An antibody Fv against a Hyphomicrobiales DUF7662 protein

This site on the DUF7662 domain-containing protein from Hyphomicrobiales mixes charged side chains, small nonpolar patches and exposed backbone across helices and loops. A binder has to cover the nonpolar parts while making up for the water it strips from the polar ones.

Target: MEAIMSKYDPLRHHLNRLKVKRWRASFDDVERILGTRLPASAYKYPAWWANEKTPTSHVQKLAWTPIGWRTEELDLAGKQVTFAKHR

Starting Fv: VH: EVQLVESGAEVKKPGASVKVSCKASGYNFLYALMHWVRQAPGQRLEWMGWIHPLYNLIKYSQKFQDRVTITRDTSASTAYMELSSLRSEDTAIYYCARLGYSSGSSDSSDSVSDWYYWGQGTLVTVSS VL: QSALTQPASVSGSPGQSITISCTGTSSNIGNSDDVSWFQQHPGKAPKLMLYDDSKRPSGVSSRFSGSKSGNTASLTISGLQAEDEADYYCSSWDDRAGQVFGGGTKLTVL

Predicted structure:
Amino acid sequence: MEAIMSKYDPLRHHLNRLKVKRWRASFDDVERILGTRLPASAYKYPAWWANEKTPTSHVQKLAWTPIGWRTEELDLAGKQVTFAKHR
Amino acid sequence: EVQLVESGAEVKKPGASVKVSCKASGYNFLYALMHWVRQAPGQRLEWMGWIHPLYNLIKYSQKFQDRVTITRDTSASTAYMELSSLRSEDTAIYYCARLGYSSGSSDSSDSVSDWYYWGQGTLVTVSS
Amino acid sequence: QSALTQPASVSGSPGQSITISCTGTSSNIGNSDDVSWFQQHPGKAPKLMLYDDSKRPSGVSSRFSGSKSGNTASLTISGLQAEDEADYYCSSWDDRAGQVFGGGTKLTVL
Repeated sequence: MEAIMSKYDPLRHHLNRLKVKRWRASFDDVERILGTRLPASAYKYPAWWANEKTPTSHVQKLAWTPIGWRTEELDLAGKQVTFAKHR
Repeated sequence: EVQLVESGAEVKKPGASVKVSCKASGYNFLYALMHWVRQAPGQRLEWMGWIHPLYNLIKYSQKFQDRVTITRDTSASTAYMELSSLRSEDTAIYYCARLGYSSGSSDSSDSVSDWYYWGQGTLVTVSS
Repeated sequence: QSALTQPASVSGSPGQSITISCTGTSSNIGNSDDVSWFQQHPGKAPKLMLYDDSKRPSGVSSRFSGSKSGNTASLTISGLQAEDEADYYCSSWDDRAGQVFGGGTKLTVL
């Protein structure tokens, strides 16, 4: 079993404690939860937020997909994304 | 103005413990990870762990996980790092640091140099 | 724990340009846009010179620039000055090891 050290673990912690099934998050909200900045890629590329495996999205999606959450309705210009609980 | 002020230098014997404090000011302590990094004389910087003060969520470097304890006091805006079972090779400067946090409300109101801020360092000397 | 690889030392004459390399892996530098560079003078805490691979904080001279290709990041200092003589560290988040640092490069200005 591999212990993965991730700066995205606070986001997983936050999602696990949410009592709602949908959360429209600003990127600022996400950074506040992480305690650190999102990388430039999060502001530039939709693929960063992808739920499926991509070359650039393997670590961050571990914060949400394994615990049944998915990203939806990404708005890079508005710096917002929806997290929705599917499971 | 962001400041990270660490406790004073310490001299310890092998087998003892040391607890270094880091008092934060100039930002909301709860919303930024606090990292602990050490540097032995002539050696590289070595990451020890971080704490998310709001959630009390802590990650340790594998090297130190058996001997380091990171804590915080939210009412004092202070983080602590305690290293136990000290050895002579633990002689080092111990830094607290903010590594890459912005308030997120306005980049123009926060200096980017404050996103990456280091305490002044605490020298811990372990000698018999 | 994986470390980022830097040359142990580099040197240059006043007015010249030098480049310090920082090589990691696809689990750190190759996977993110988060390389930071720190300057450290003896007895001082590290100071941020570059962040997000190539961005320069306010107050840092335009003589400092950064780039990244694949798993290797680079810090370039043009117009070398005596005060540039210091140790330089790169840093990145590794998805297994956490925050990792290079071994440091001592820059000597001759």

All structures here are models, and every verdict on binding is a prediction from the modelled interface, not a measurement. Numbering is sequential along each chain, and residues without a VH or VL label belong to the target. Each step was compared with the template, the best design up to then.

Step 1. VH histidine 52, which lay against Pro10 and hydrogen-bonded to the Ile33 backbone, went to tryptophan, as did VL tyrosine 51, a framework residue grazing Arg37. The variant ranked far lower and could not be placed reliably. Either larger ring may have crowded the interface.

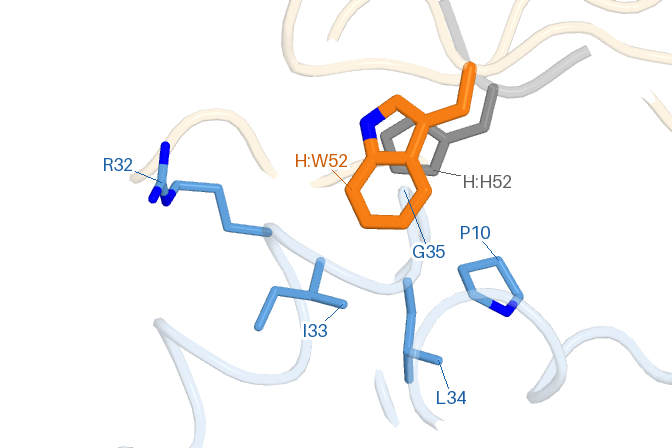
VH histidine 52 (gray) to tryptophan (orange), with target Pro10 and Arg32 to Gly35 (blue). Throughout, dashed lines are the polar contacts of just the one model drawn; some don't hold up in repeat predictions, and the text doesn't count them.

Step 2. VH tyrosine 31, resting against Arg32, became leucine, and VL arginine 96, salt-bridged to Glu2, became lysine. The pair was predicted to be severely damaging. With no trustworthy pose to inspect, the cause remained open.

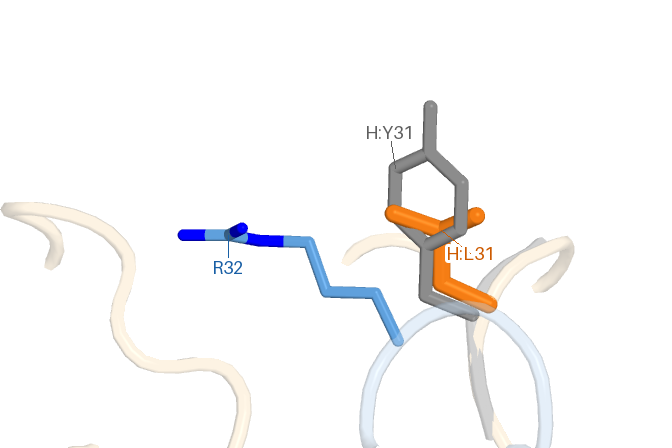
VH tyrosine 31 to leucine, beside Arg32.

Step 3. VH tyrosine 31 to serine, on its own, removed the ring from Arg32. This was predicted to be tolerated, ranking about level, and the template stayed. Serine only brushed Arg32 and Gly35, while VL Trp93 picked up Met5. The ring appeared dispensable.

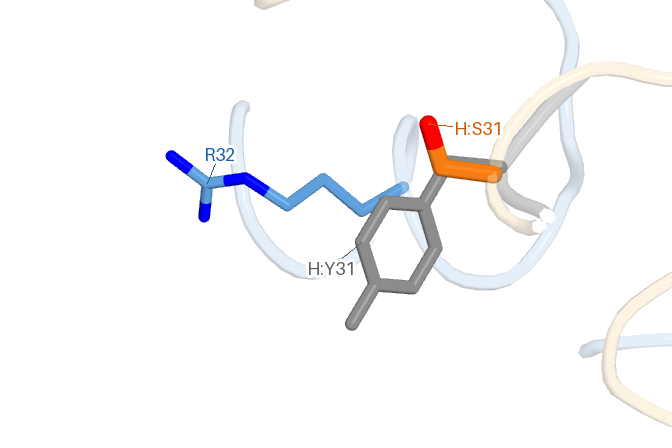
VH tyrosine 31 to serine, beside Arg32.

Step 4. VH tyrosine 31 to aspartate came with VH tryptophan 115 to leucine and VL tryptophan 93 to phenylalanine. The old rings had touched Arg32, Arg37 and Ser6/Lys7, respectively. The design ranked far lower, without a dependable pose. Shedding so much aromatic surface may have been costly, but no single replacement could be blamed.

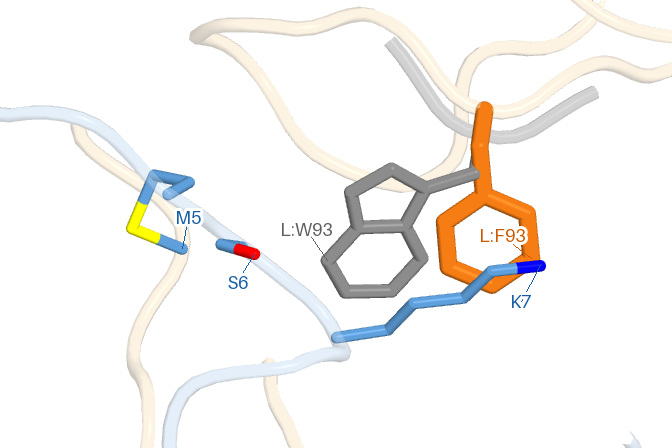
VL tryptophan 93 to phenylalanine, overlaid on the earlier pose with Met5, Ser6 and Lys7.

Step 5. VH leucine 57, which covered Asp9 and Pro10, was changed to serine. The modelled interface deteriorated sharply, leaving the binding position uncertain. A small hydroxyl side chain probably could not replace leucine's nonpolar contact with the proline ring.

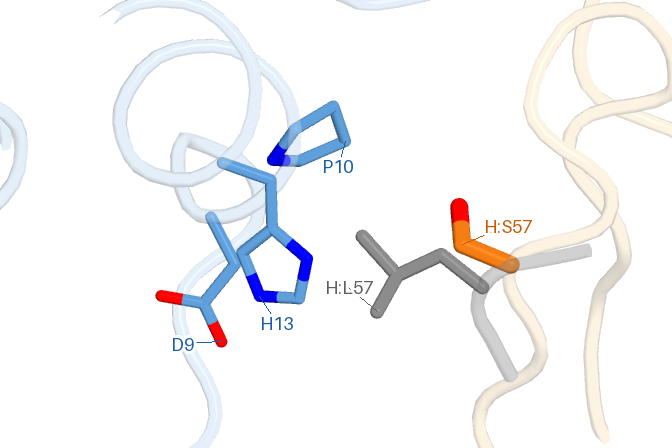
VH leucine 57 to serine, with Asp9, Pro10 and His13.

Step 6. VL aspartate 94, in faint contact with Met5, became proline. This ranked higher and became the template. Proline itself only skimmed Lys7, but VL Trp93 gained a backbone hydrogen bond to Lys7 and contact with Thr36, and VL Asp33 bonded to the Ala40 backbone. Proline restricts backbone rotation, so it may have helped by shaping CDR-L3.

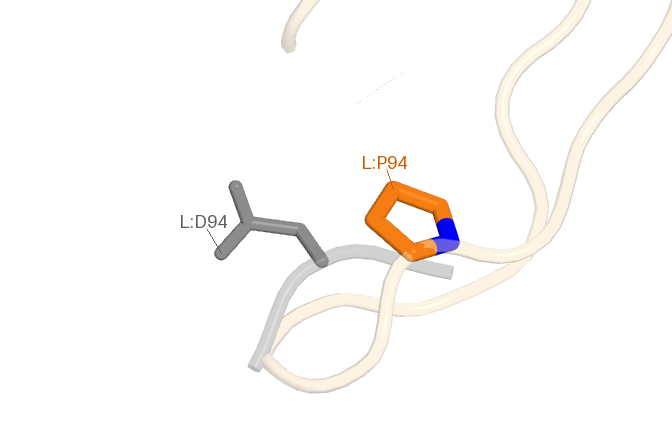
VL aspartate 94 to proline, with no target residue close enough to draw.

Step 7. VL aspartate 33, hydrogen-bonded to Ala40 and Ser41, went to methionine, and VL proline 94, just reaching Lys7, to alanine. The result ranked lower. Methionine merely grazed Lys7 and Val59, alanine made no lasting contact, and Lys7 lost its bonds to VL Asp34 and VL Trp93. Losing the carboxylate, loosening the loop, or both could explain it.

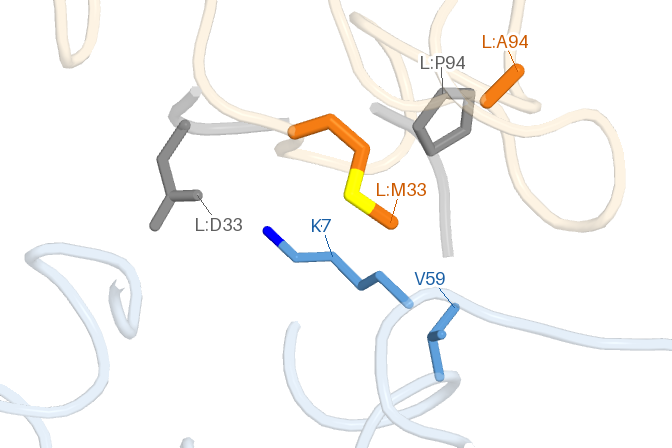
VL aspartate 33 to methionine and VL proline 94 to alanine, with Lys7 and Val59, the old binder overlaid on the new pose.

Step 8. VH tyrosine 31, still against Arg32, became phenylalanine. The ranking hardly moved, so the template kept tyrosine. The new ring made the same contact, suggesting that the hydroxyl added little.

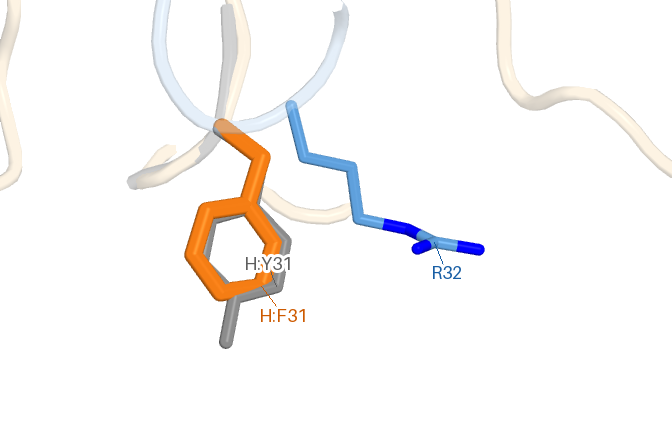
VH tyrosine 31 to phenylalanine, beside Arg32.

Step 9. VH alanine 32 went to serine, VH tyrosine 55 to threonine and VH tyrosine 101 to isoleucine. The first and last had lightly touched the loop at Gly35, whereas VH Tyr55 spanned Pro10, His13 and Ile33 and hydrogen-bonded to His14. The modelled interface deteriorated, despite new backbone bonds to Arg32 and Lys7 elsewhere. Threonine reached only His13 and the other replacements stayed marginal, making the lost ring at VH 55 the likeliest, though unisolated, cause.

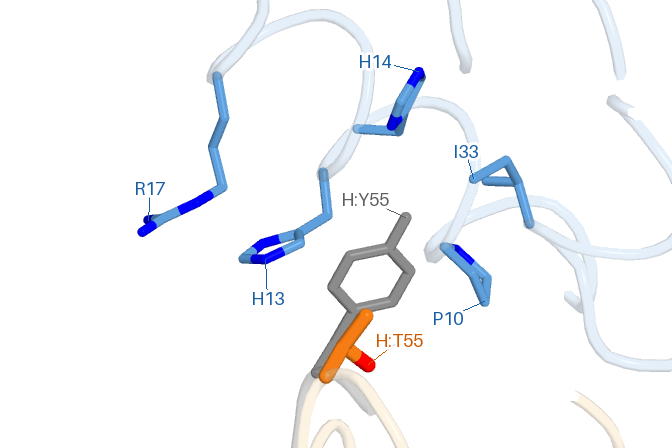
VH tyrosine 55 to threonine, with Pro10, His13, His14, Arg17 and Ile33.

Step 10. VH histidine 52 (against Pro10 and Ile33) became tyrosine, VH leucine 99 (just touching Thr36) became lysine, and VL aspartate 95 (against His58 and Val59) became glutamate. The combination was predicted to be very damaging. Yet the tyrosine added Arg32, Leu34 and Gly35, and the glutamate added Lys7 and Tyr8, so contact gains did not explain the result. The lysine, only grazing Gly35 and Thr36, may have left a charge unpaired, and VL Lys55 now lay near the like-charged Arg37.

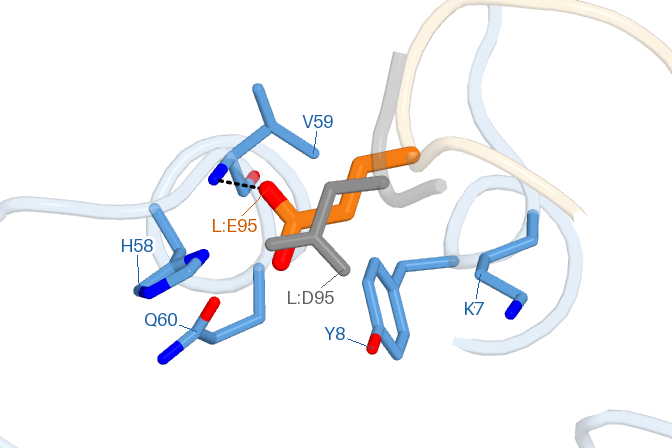
VL aspartate 95 to glutamate, with Lys7, Tyr8, His58, Val59 and Gln60.

Step 11. VH glycine 104, whose backbone hydrogen-bonded to Asp28, was changed to asparagine. This was predicted to be tolerated, with no gain to carry forward. Asparagine only brushed Asp28, so that bond seemed to matter little.

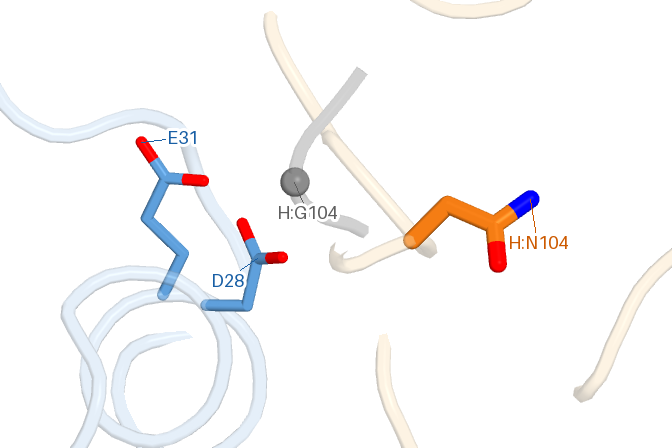
VH glycine 104 to asparagine, with Asp28 and Glu31.

Step 12. VH leucine 33, which lay over Gly35 and Thr36 and shared a backbone hydrogen bond with Gly35, went to glycine. It ranked far lower. The bond survived, but the side-chain packing vanished. Glycine probably left a gap against the target loop and may have made CDR-H1 more flexible.

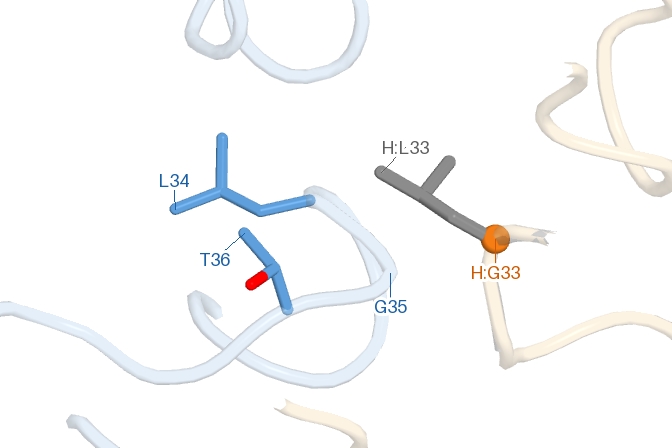
VH leucine 33 to glycine, with Leu34, Gly35 and Thr36.

Step 13. VH tyrosine 101 (skimming Gly35 to Arg37) became glycine, VL aspartate 33 (bonded to Ala40 and Ser41) became glutamate, and VL arginine 96 (against Val59) became serine. The modelled interface improved, and all three entered the template. Each new residue touched the target only lightly, while VL Asp95 traded its His58 bond for a backbone bond with Lys7. Trimming bulky side chains may have let the loops settle, but the contacts gave no clear explanation.

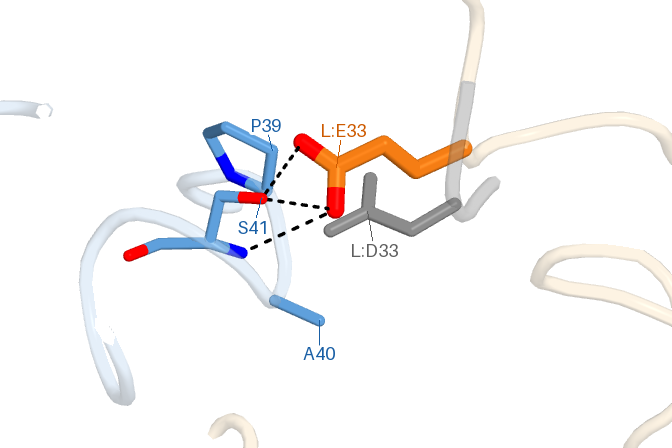
VL aspartate 33 to glutamate, with Pro39, Ala40 and Ser41.

Step 14. VH serine 102, grazing Glu31, went to proline, and VL tryptophan 93, against Lys7 and Thr36, to phenylalanine. Together they were predicted to be advantageous and were carried forward. Proline nestled against Glu31, Arg32, Gly35 and Thr36, while phenylalanine kept the tryptophan's contacts. The pose shifted: VH Trp50 and VH Tyr55 left Pro10, VH Trp50 and VH Leu57 met Ile4, and VH His52 bonded to the Arg32 backbone. Proline's added packing was a plausible cause, though it was never tried alone.

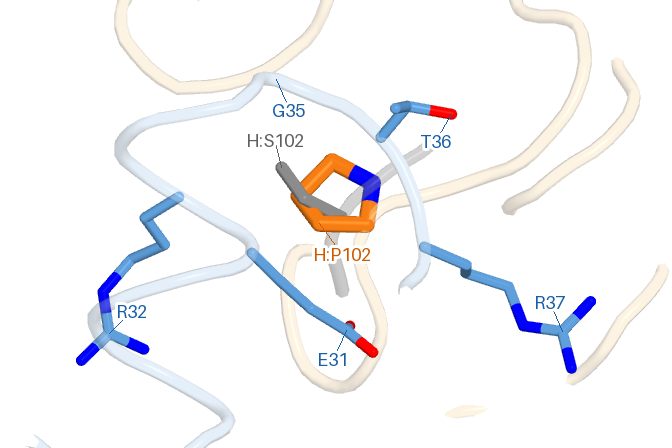
VH serine 102 to proline, with Glu31, Arg32 and Gly35 to Arg37.

Step 15. VH serine 103, hydrogen-bonded to Glu31 through both backbone and side chain, became valine. This ranked lower. Valine held no steady contact, and the bonds from VH His52 to Arg32 and VL Glu33 to Ser41 also disappeared. Lacking a hydroxyl, valine was presumably a poor partner for the carboxylate.

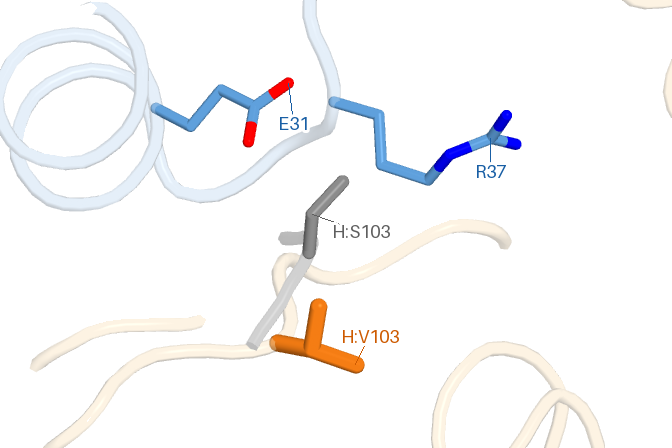
VH serine 103 to valine, with Glu31 and Arg37.

The best design was the template from step 14, which ranked far higher than the start and had a confidently predicted interface. It carried VH Gly101 and Pro102, and VL Glu33, Phe93, Pro94 and Ser96.

Final Fv: VH: EVQLVESGAEVKKPGASVKVSCKASGYNFLYALMHWVRQAPGQRLEWMGWIHPLYNLIKYSQKFQDRVTITRDTSASTAYMELSSLRSEDTAIYYCARLGGPSGSSDSSDSVSDWYYWGQGTLVTVSS VL: QSALTQPASVSGSPGQSITISCTGTSSNIGNSEDVSWFQQHPGKAPKLMLYDDSKRPSGVSSRFSGSKSGNTASLTISGLQAEDEADYYCSSFPDSAGQVFGGGTKLTVL

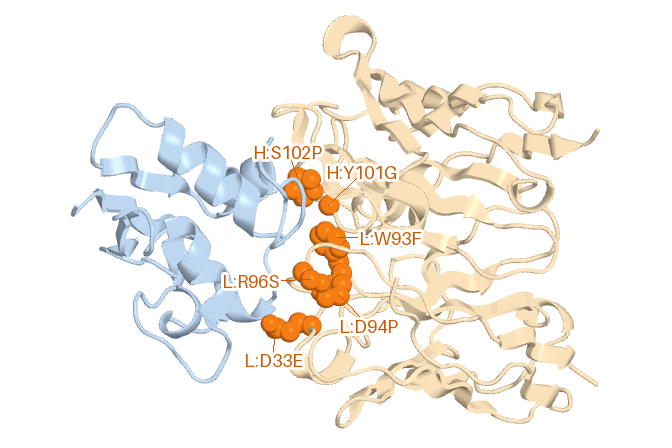
The final complex, with the target pale blue, the binder pale orange and side chains changed from the start as orange spheres.

The predictions favor gripping the Gly35 to Arg37 loop with backbone bonds from VH Leu33 and Gly100, leucine's bulk at VH 33, and VH Trp115 and VL Asp52 around Arg37. Around Ile4, Pro10 and His13, they favor nonpolar cover from VH Leu57, with VH His52 and Tyr55 adding rings that can hydrogen-bond. Glu31 suits a small donor at VH 103, Ser41 a carboxylate at VL 33, and Lys7 an aromatic at VL 93 and an acid at VL 95. Proline is favored at VL 94 and, less certainly, VH 102, while VH 31 and 104 have some latitude.

The clearest things to avoid are stripping the leucine from VH 33 or 57 and putting valine at VH 103. Larger rings at VH 52 are suspect too, although they were only tried alongside other replacements.